A methionine on a β-strand is the landmark of this site, with an acidic patch to one side and a glycine-rich loop nearby. The target is a VCBS repeat-containing protein from Alphaproteobacteria, possibly a single domain of it, and the binder is a helical miniprotein of 80 residues. All structures and binding outcomes here are computed predictions, and none has been measured.

Target sequence: MAAAPAFSPADTAAIYKAAGLVMKGKAIVDCAVADPAWPRSRFDIEAIDLSGDGKPEAVLSEGNIACYGRDETAFTILARNPDGSWRKLAQNTGGIMPLKTRHNGWLDIEYGGPGLQKQPVMRFDGKVYR

Starting binder: MSEVLKKVASLSDEEAYRLYRNIKFYAFAHGYKSEEEIKEVEEIFKENFKELGVKPVPPEEFKGVLKIILKKMIEYVKSL

Predicted complex (target, then binder):
């Protein structure tokens, strides 16, 4: 990875915790796969300003075909709280694409598994994406 | 410009963002451990181009294809 991390190490750890991921030392425990011959999960955190307030939300992606079947990945969307902790706004299998339309001030989000066809859209309801 | 590069250049920024997302899915799902695994991802990538009506990407053009896709993805994000 040539790109700089989207968030500080402290924020990254808080994001993982809020997403429900378990840390073992500096490593994240994989989703439920026990077979050592199976590929390990990959993780990525992207910063995207969904609310338009200039403070980016976090989009955590996890890739592991053993955990997520034909969708192959999972995502968690998180926002920073005023106290520096993070809260989960959405979690599902697949990936996301922010759209140009908004509800309650936040970008609508298309989400789903791999493919180039149109995918379902979730919308911010004032507290979470639905 | 080759036919592949012309087709990729003709994608909308939205289509390019979806193609970028699919590349990320394949990389995350399979992991890159060896040249054989990288070639497997390239075959899946070729299937995505087939869905767009584009012939398989010659290996010497992959870097140029990725540059165009990344540029369009970045423009899409800027337009949000």
């Amino acid at each position: 990875m040539a790109a700089a991390p989207a968030f500080s190490p402290a924020d990254t750890a808080a994001i993982y915790k809020a997403a429900g991921l378990v840390m073992k030392g500096k490593a994240i425990v994989d989703c439920a796969v026990a077979d050592p011959a199976w590929p390990r999960s990959r993780f990525d955190i992207e910063a995207i300003d969904l609310s338009g307030d200039g403070k980016p939300e976090a989009v955590l992606s996890e890739g592991n075909i053993a955990c997520y079947g034909r969708d192959e990945t999972a995502f968690t969307i998180l926002a920073r709280n005023p106290d520096g902790s993070w809260r989960k706004l959405a979690q599902n299998t697949g990936g996301i694409m922010p759209l140009k339309t908004r509800h309650n001030g936040w970008l609508d989000i298309e989400y789903g598994g791999p493919g180039l066809q149109k995918q379902p859209v979730m919308r911010f309801d004032g507290k979470v994406y639905r | 410009m080759s036919e592949v590069l012309k087709k990729v250049a003709s994608l909308s920024d939205e289509e390019a963002y979806r193609l970028y997302r699919n590349i990320k899915f394949y990389a995350f799902a399979h992991g890159y451990k060896s040249e054989e695994e990288i070639k497997e991802v390239e075959e899946i990538f070729k299937e995505n181009f087939k869905e767009l009506g584009v012939k398989p990407v010659p290996p010497e053009e992959f870097k140029g294809v990725l540059k165009i896709i990344l540029k369009k993805m970045i423009e899409y994000v800027k337009s949000l």

That methionine is target M97, met by binder E14, Y17 and R18 from helix 2 and Y76 from helix 4. Each variant is built on the best design so far, the incumbent, and compared with it.

## Variant 1: Y17->I, R18->M

Binder Y17 rests on target M97 and P98, while R18 touches M97 and L116 and forms a salt bridge with E110. With both substitutions, the incumbent is predicted to remain the better binder. The variant has no reliable placement on the target. Losing either the ring or the charge could be responsible.

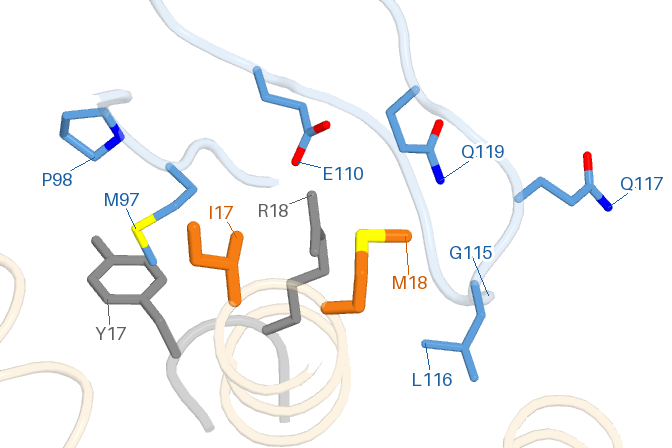
Y17->I and R18->M near target M97, P98 and E110, with old side chains gray, new ones orange and target residues blue. Here and below, any dashes link polar atoms that lie close in one sampled model; some don't hold up in repeat predictions, and the text doesn't count them.

## Variant 2: K33->E

Binder K33, in a loop, makes no lasting target contact. The glutamate version is a comparable predicted hit to the incumbent and is not kept. E33 gains a salt bridge to target R42, but exposed ion pairs often yield little because water competes for both charges.

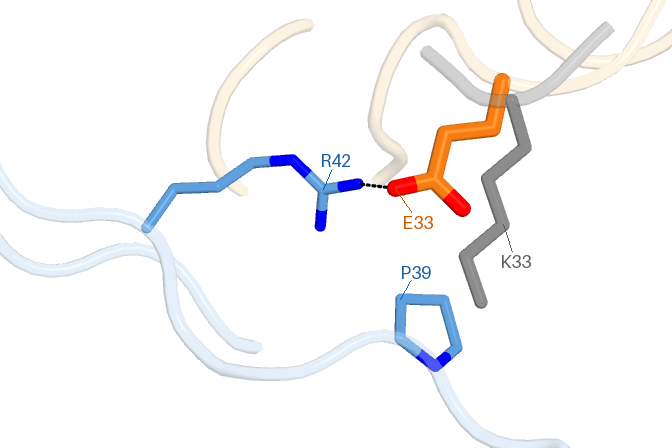
K33->E beside target P39 and R42.

## Variant 3: L52->D, S79->D

Binder L52 lies against target L116, and S79 grazes K100. This variant performs worse than the incumbent in the prediction. Its placement is uncertain. A carboxylate is a poor partner for leucine, which may explain the loss, though neither substitution is tested alone.

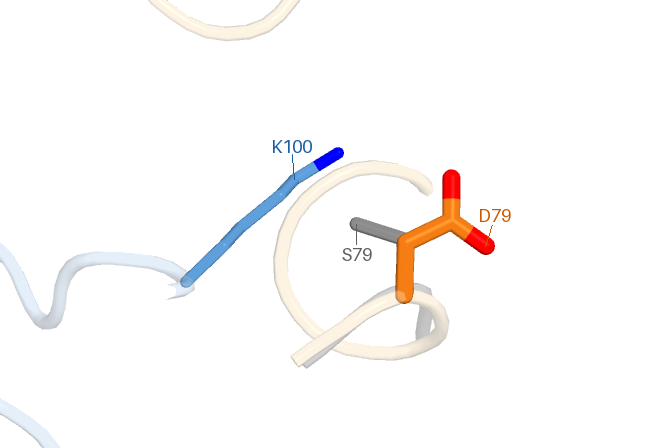
S79->D beside target K100.

## Variant 4: Y17->Q, L80->I

Binder Y17 covers target M97 and P98, and the terminal L80 nestles among P98, L99, K100 and L107. For binding, the pair is predicted to be detrimental. No dependable complex emerges. Glutamine's polarity or isoleucine's different branching could each disturb this nonpolar patch.

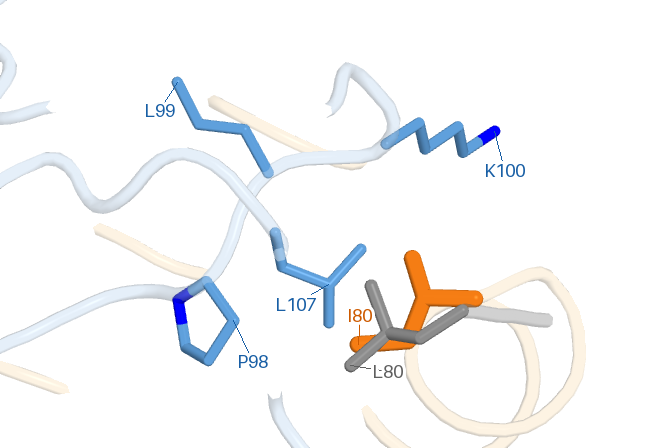
L80->I among target P98, L99, K100 and L107.

## Variant 5: Y32->F, Y76->L

Binder Y32 only brushes target R42, whereas Y76 contacts M97 and K100 and hydrogen-bonds to the P98 backbone. Modelled with the target, the variant seems a weaker binder. It finds no convincing pose. Y76 has more contact to lose, making it the likelier cause.

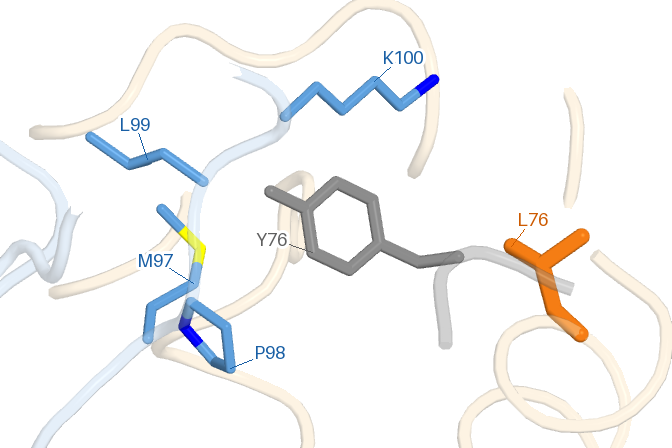
Y76->L near target M97, P98 and K100, with the variant laid onto the earlier design's pose.

## Variant 6: F28->Q

Binder F28 lies across target R42, D44, S61 and G63. With glutamine here, the incumbent is expected to be matched as a binder, so it stays. Q28 hydrogen-bonds to S61 and still touches G63, while binder F25 loses G94, G113 and P114. The polar gain may offset the lost packing.

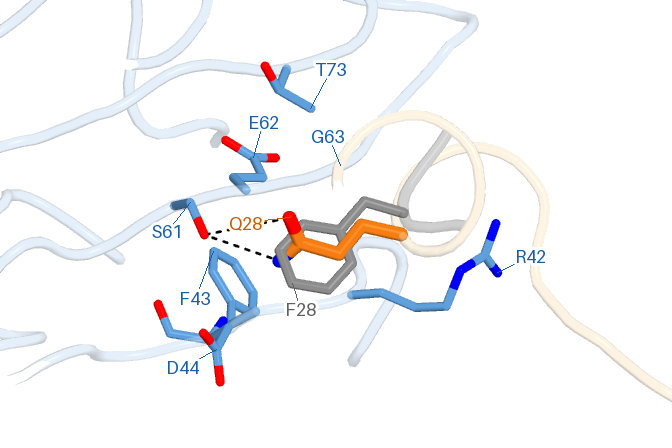
F28->Q over target R42, D44, S61 and G63.

## Variant 7: Y76->M

This time binder Y76, with its M97 and K100 contacts and its bond to the target's P98 backbone, changes alone. The variant is a far weaker predicted hit. It cannot be placed with confidence. Methionine keeps nonpolar character, so the tyrosine's ring, hydroxyl or both probably matter.

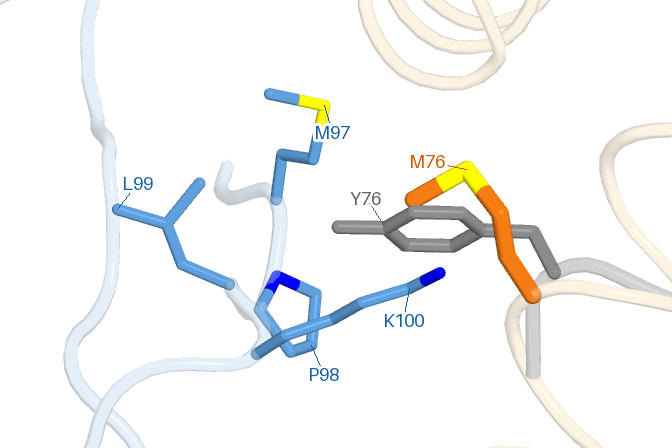
Y76->M beside target M97, P98 and K100.

## Variant 8: F28->H

Histidine replaces binder F28, the ring spanning target R42, D44, S61 and G63. The variant performs on par with the incumbent in the model and is set aside. H28 only skims those residues, suggesting that the phenyl ring's closer contact is worth little.

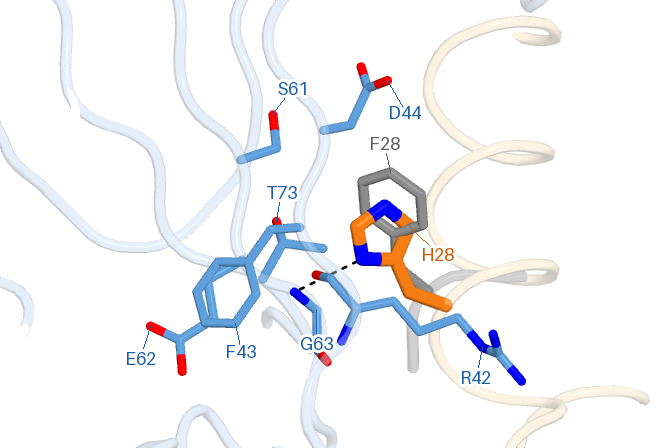
F28->H facing target R42, D44, S61 and G63.

## Variant 9: F28->L

Leucine now takes the place of binder F28 against target R42, D44, S61 and G63. The substitution is predicted to benefit binding and is carried forward. L28 keeps those contacts, binder R21 gains a hydrogen bond to the G115 backbone, and A29 reaches G63, although F25 loses G94, G113 and P114. A compact, nonpolar side chain may let the helix settle better than a ring or an amide does.

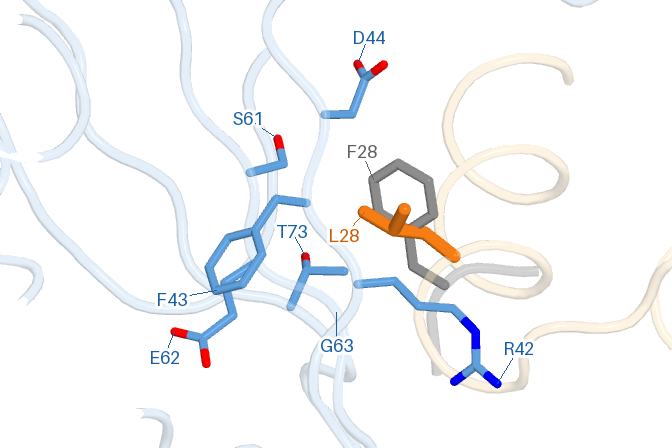
F28->L against target R42, D44, S61 and G63.

## Variant 10: Y20->W

Binder Y20, on helix 2, has no consistent partner on the target. The modelled tryptophan variant seems no different as a binder and is not retained. W20 finds no steady partner either, so its extra surface apparently goes unused.

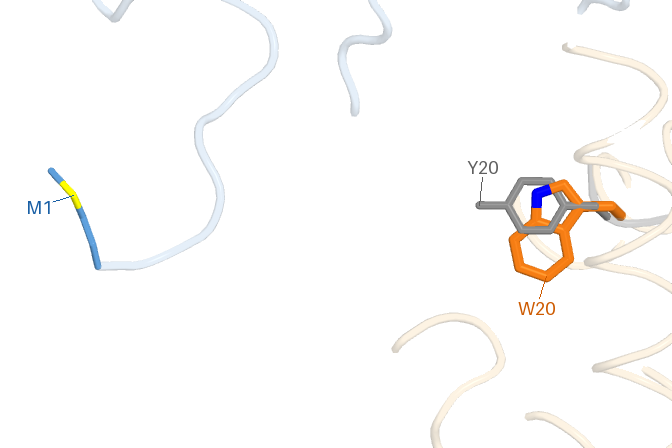
Y20->W, with target M1 drawn.

## Variant 11: R21->Y, A29->V

Binder R21 hydrogen-bonds to the target's G115 backbone, and A29 touches G63 and E72. If both change, the incumbent is predicted to stay the better binder. Y21 contacts G95 and I96 and bonds to the I96 backbone, and V29 adds I65. However, the G115 bond disappears and binder L28 leaves G63, so added bulk at either position may unseat the helix.

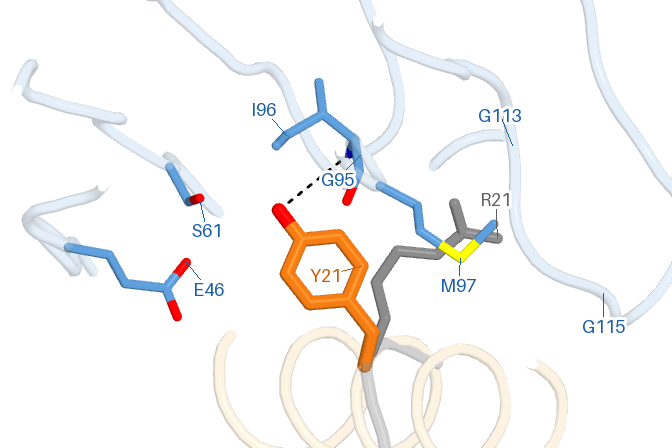
R21->Y near target G95, I96 and G115.

## Variant 12: G31->Y, Y76->V

Binder G31 makes glancing contact with target R42, while Y76 bonds to the P98 backbone and leans on K100. The result is a much weaker predicted hit. No trustworthy pose is found. This fits the earlier loss of Y76 alone, although replacing a loop glycine could also contribute.

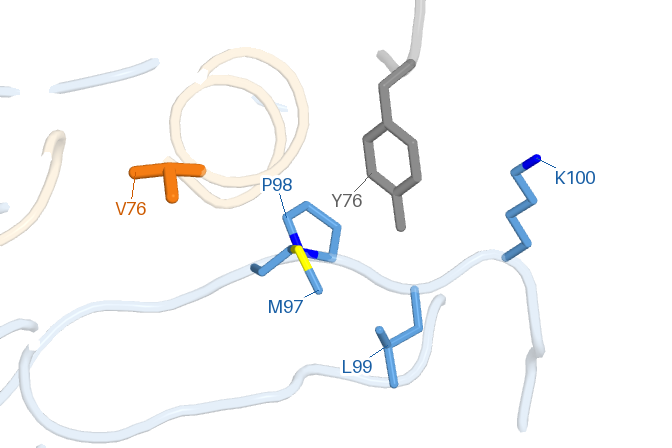
Y76->V near target P98 and K100, with the variant laid onto the earlier design's pose.

## Variant 13: Y17->M

Binder Y17, which sits on target M97 and P98, is replaced by itself. Computed performance is level with the incumbent, and tyrosine stays. M17 keeps M97 but loses P98, while binder R21 and H30 gain hydrogen bonds to the G113 backbone and E72, respectively. A flexible nonpolar chain can apparently stand in for this ring.

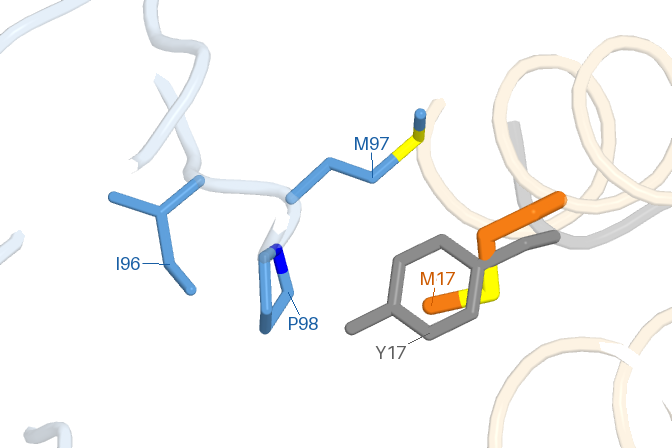
Y17->M beside target I96, M97 and P98.

## Variant 14: L80->E

Binder L80 is tucked against target P98, K100 and L107. Glutamate here is predicted to be detrimental to binding. E80 gives up that patch and only just reaches R102. Despite the basic residues nearby, the spot seems to favor nonpolar packing.

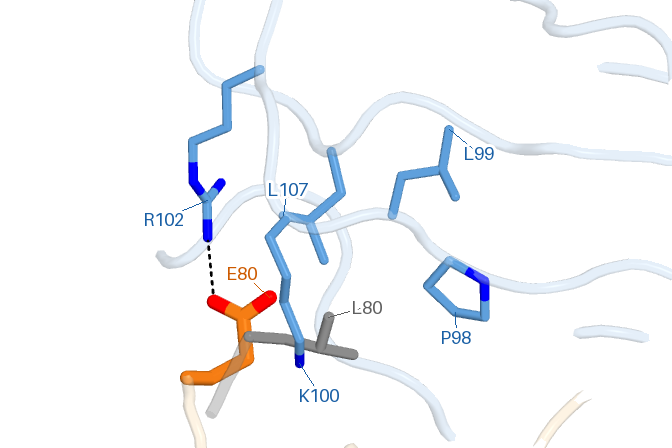
L80->E near target P98, K100, R102 and L107.

## Variant 15: S34->G

Binder S34 sits in a loop with no regular target contact. The glycine variant appears to be a stronger binder in the model and becomes the incumbent. G34 has no steady contact either, so the contacts do not explain the gain. Glycine may ease the loop's backbone geometry.

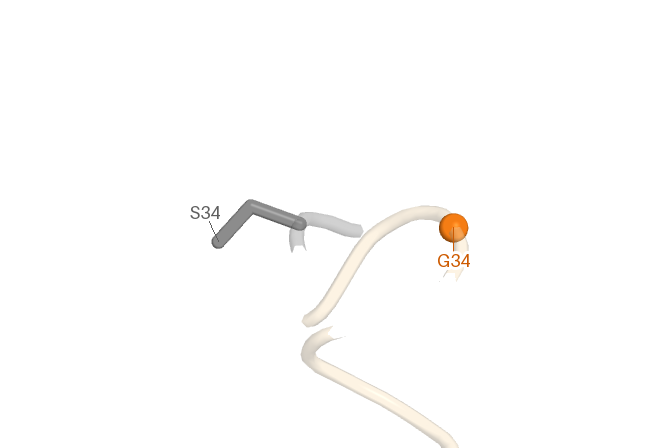
S34->G, with the old binder laid onto the new pose and no target residue close enough to draw.

## Variant 16: Y17->K, K24->M

Binder Y17 meets target M97 and P98, and K24 forms salt bridges with D44 and E46. After these substitutions, the incumbent is expected to be the better binder by far. The variant's position is unresolved. It brings charge to a nonpolar patch and removes charge from an acidic one, and either could be costly.

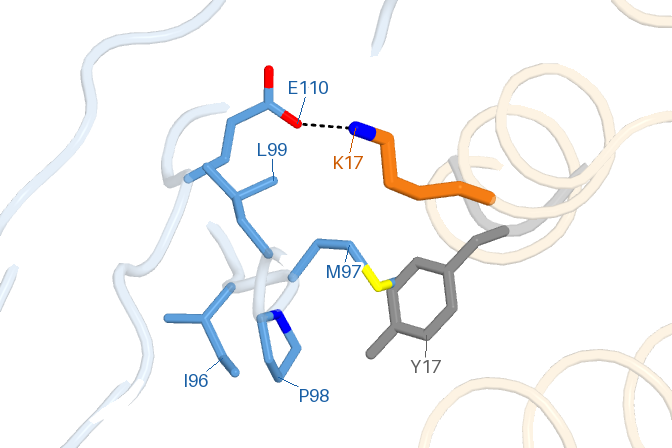
Y17->K near target M97, P98 and E110.

## Variant 17: F25->M, E35->L

Binder F25 now touches target T73 and G95, while the loop residue E35 has no stable contact. This variant is a stronger predicted hit, and both substitutions are kept. M25 adds G94, G113 and P114, perhaps because a flexible chain follows the glycine-rich surface closely. Binder Y20 also bonds to E46, R21 reaches I96, and L28 reaches T73. L35 makes no steady contact, but its share of the gain cannot be separated.

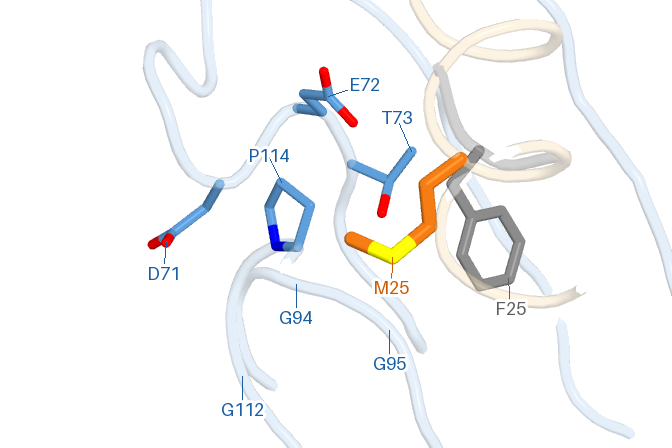
F25->M among target T73, G94, G95 and P114.

## Variant 18: N22->T

Binder N22 lies against target P114 and hydrogen-bonds to the G115 backbone. With threonine, modelled performance is on par with the incumbent, which is retained. T22 preserves both interactions, suggesting that either small polar side chain can serve.

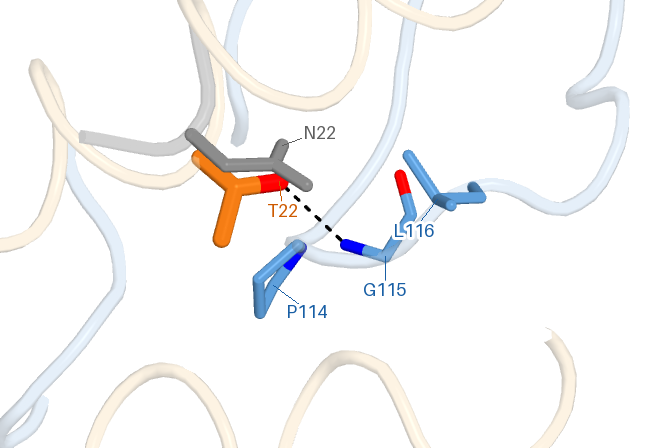
N22->T beside target P114, G115 and L116.

## What the target wants

The best design overall carries F25->M, F28->L, S34->G and E35->L. It is predicted to bind far better than the starting design, with a confidently modelled interface.

Final binder: MSEVLKKVASLSDEEAYRLYRNIKMYALAHGYKGLEEIKEVEEIFKENFKELGVKPVPPEEFKGVLKIILKKMIEYVKSL

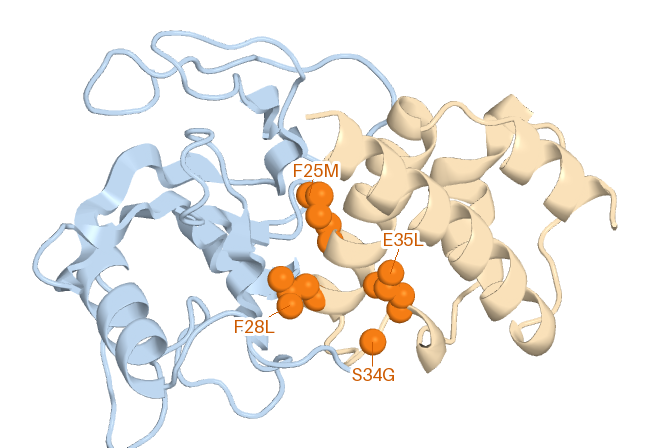
The final complex, with the target pale blue, the binder pale orange and the side chains that differ from the start as orange spheres.

Around target M97 and P98, the predictions favor tyrosine at binder 76, leucine at 80, and tyrosine or methionine at 17. They disfavor aliphatic replacements for Y76, the clearest warning, and glutamate at 80.

Along helix 2, the favored design sets leucine at 28 over target S61 and G63, and methionine at 25 against the glycine-rich surface, though that methionine is only tested with L35. Binder R21 and a small polar residue at 22 hydrogen-bond to the target's G115 backbone. Positive charges at binder 18 and 24 pair with target E110 and with D44 and E46, respectively. Keeping these charges is prudent, as is avoiding extra bulk at 21 and 29, but the evidence comes from paired substitutions.

Away from the interface, the predictions favor glycine at binder 34. Extra contacts alone are a poor guide, since a new peripheral salt bridge brings no predicted gain.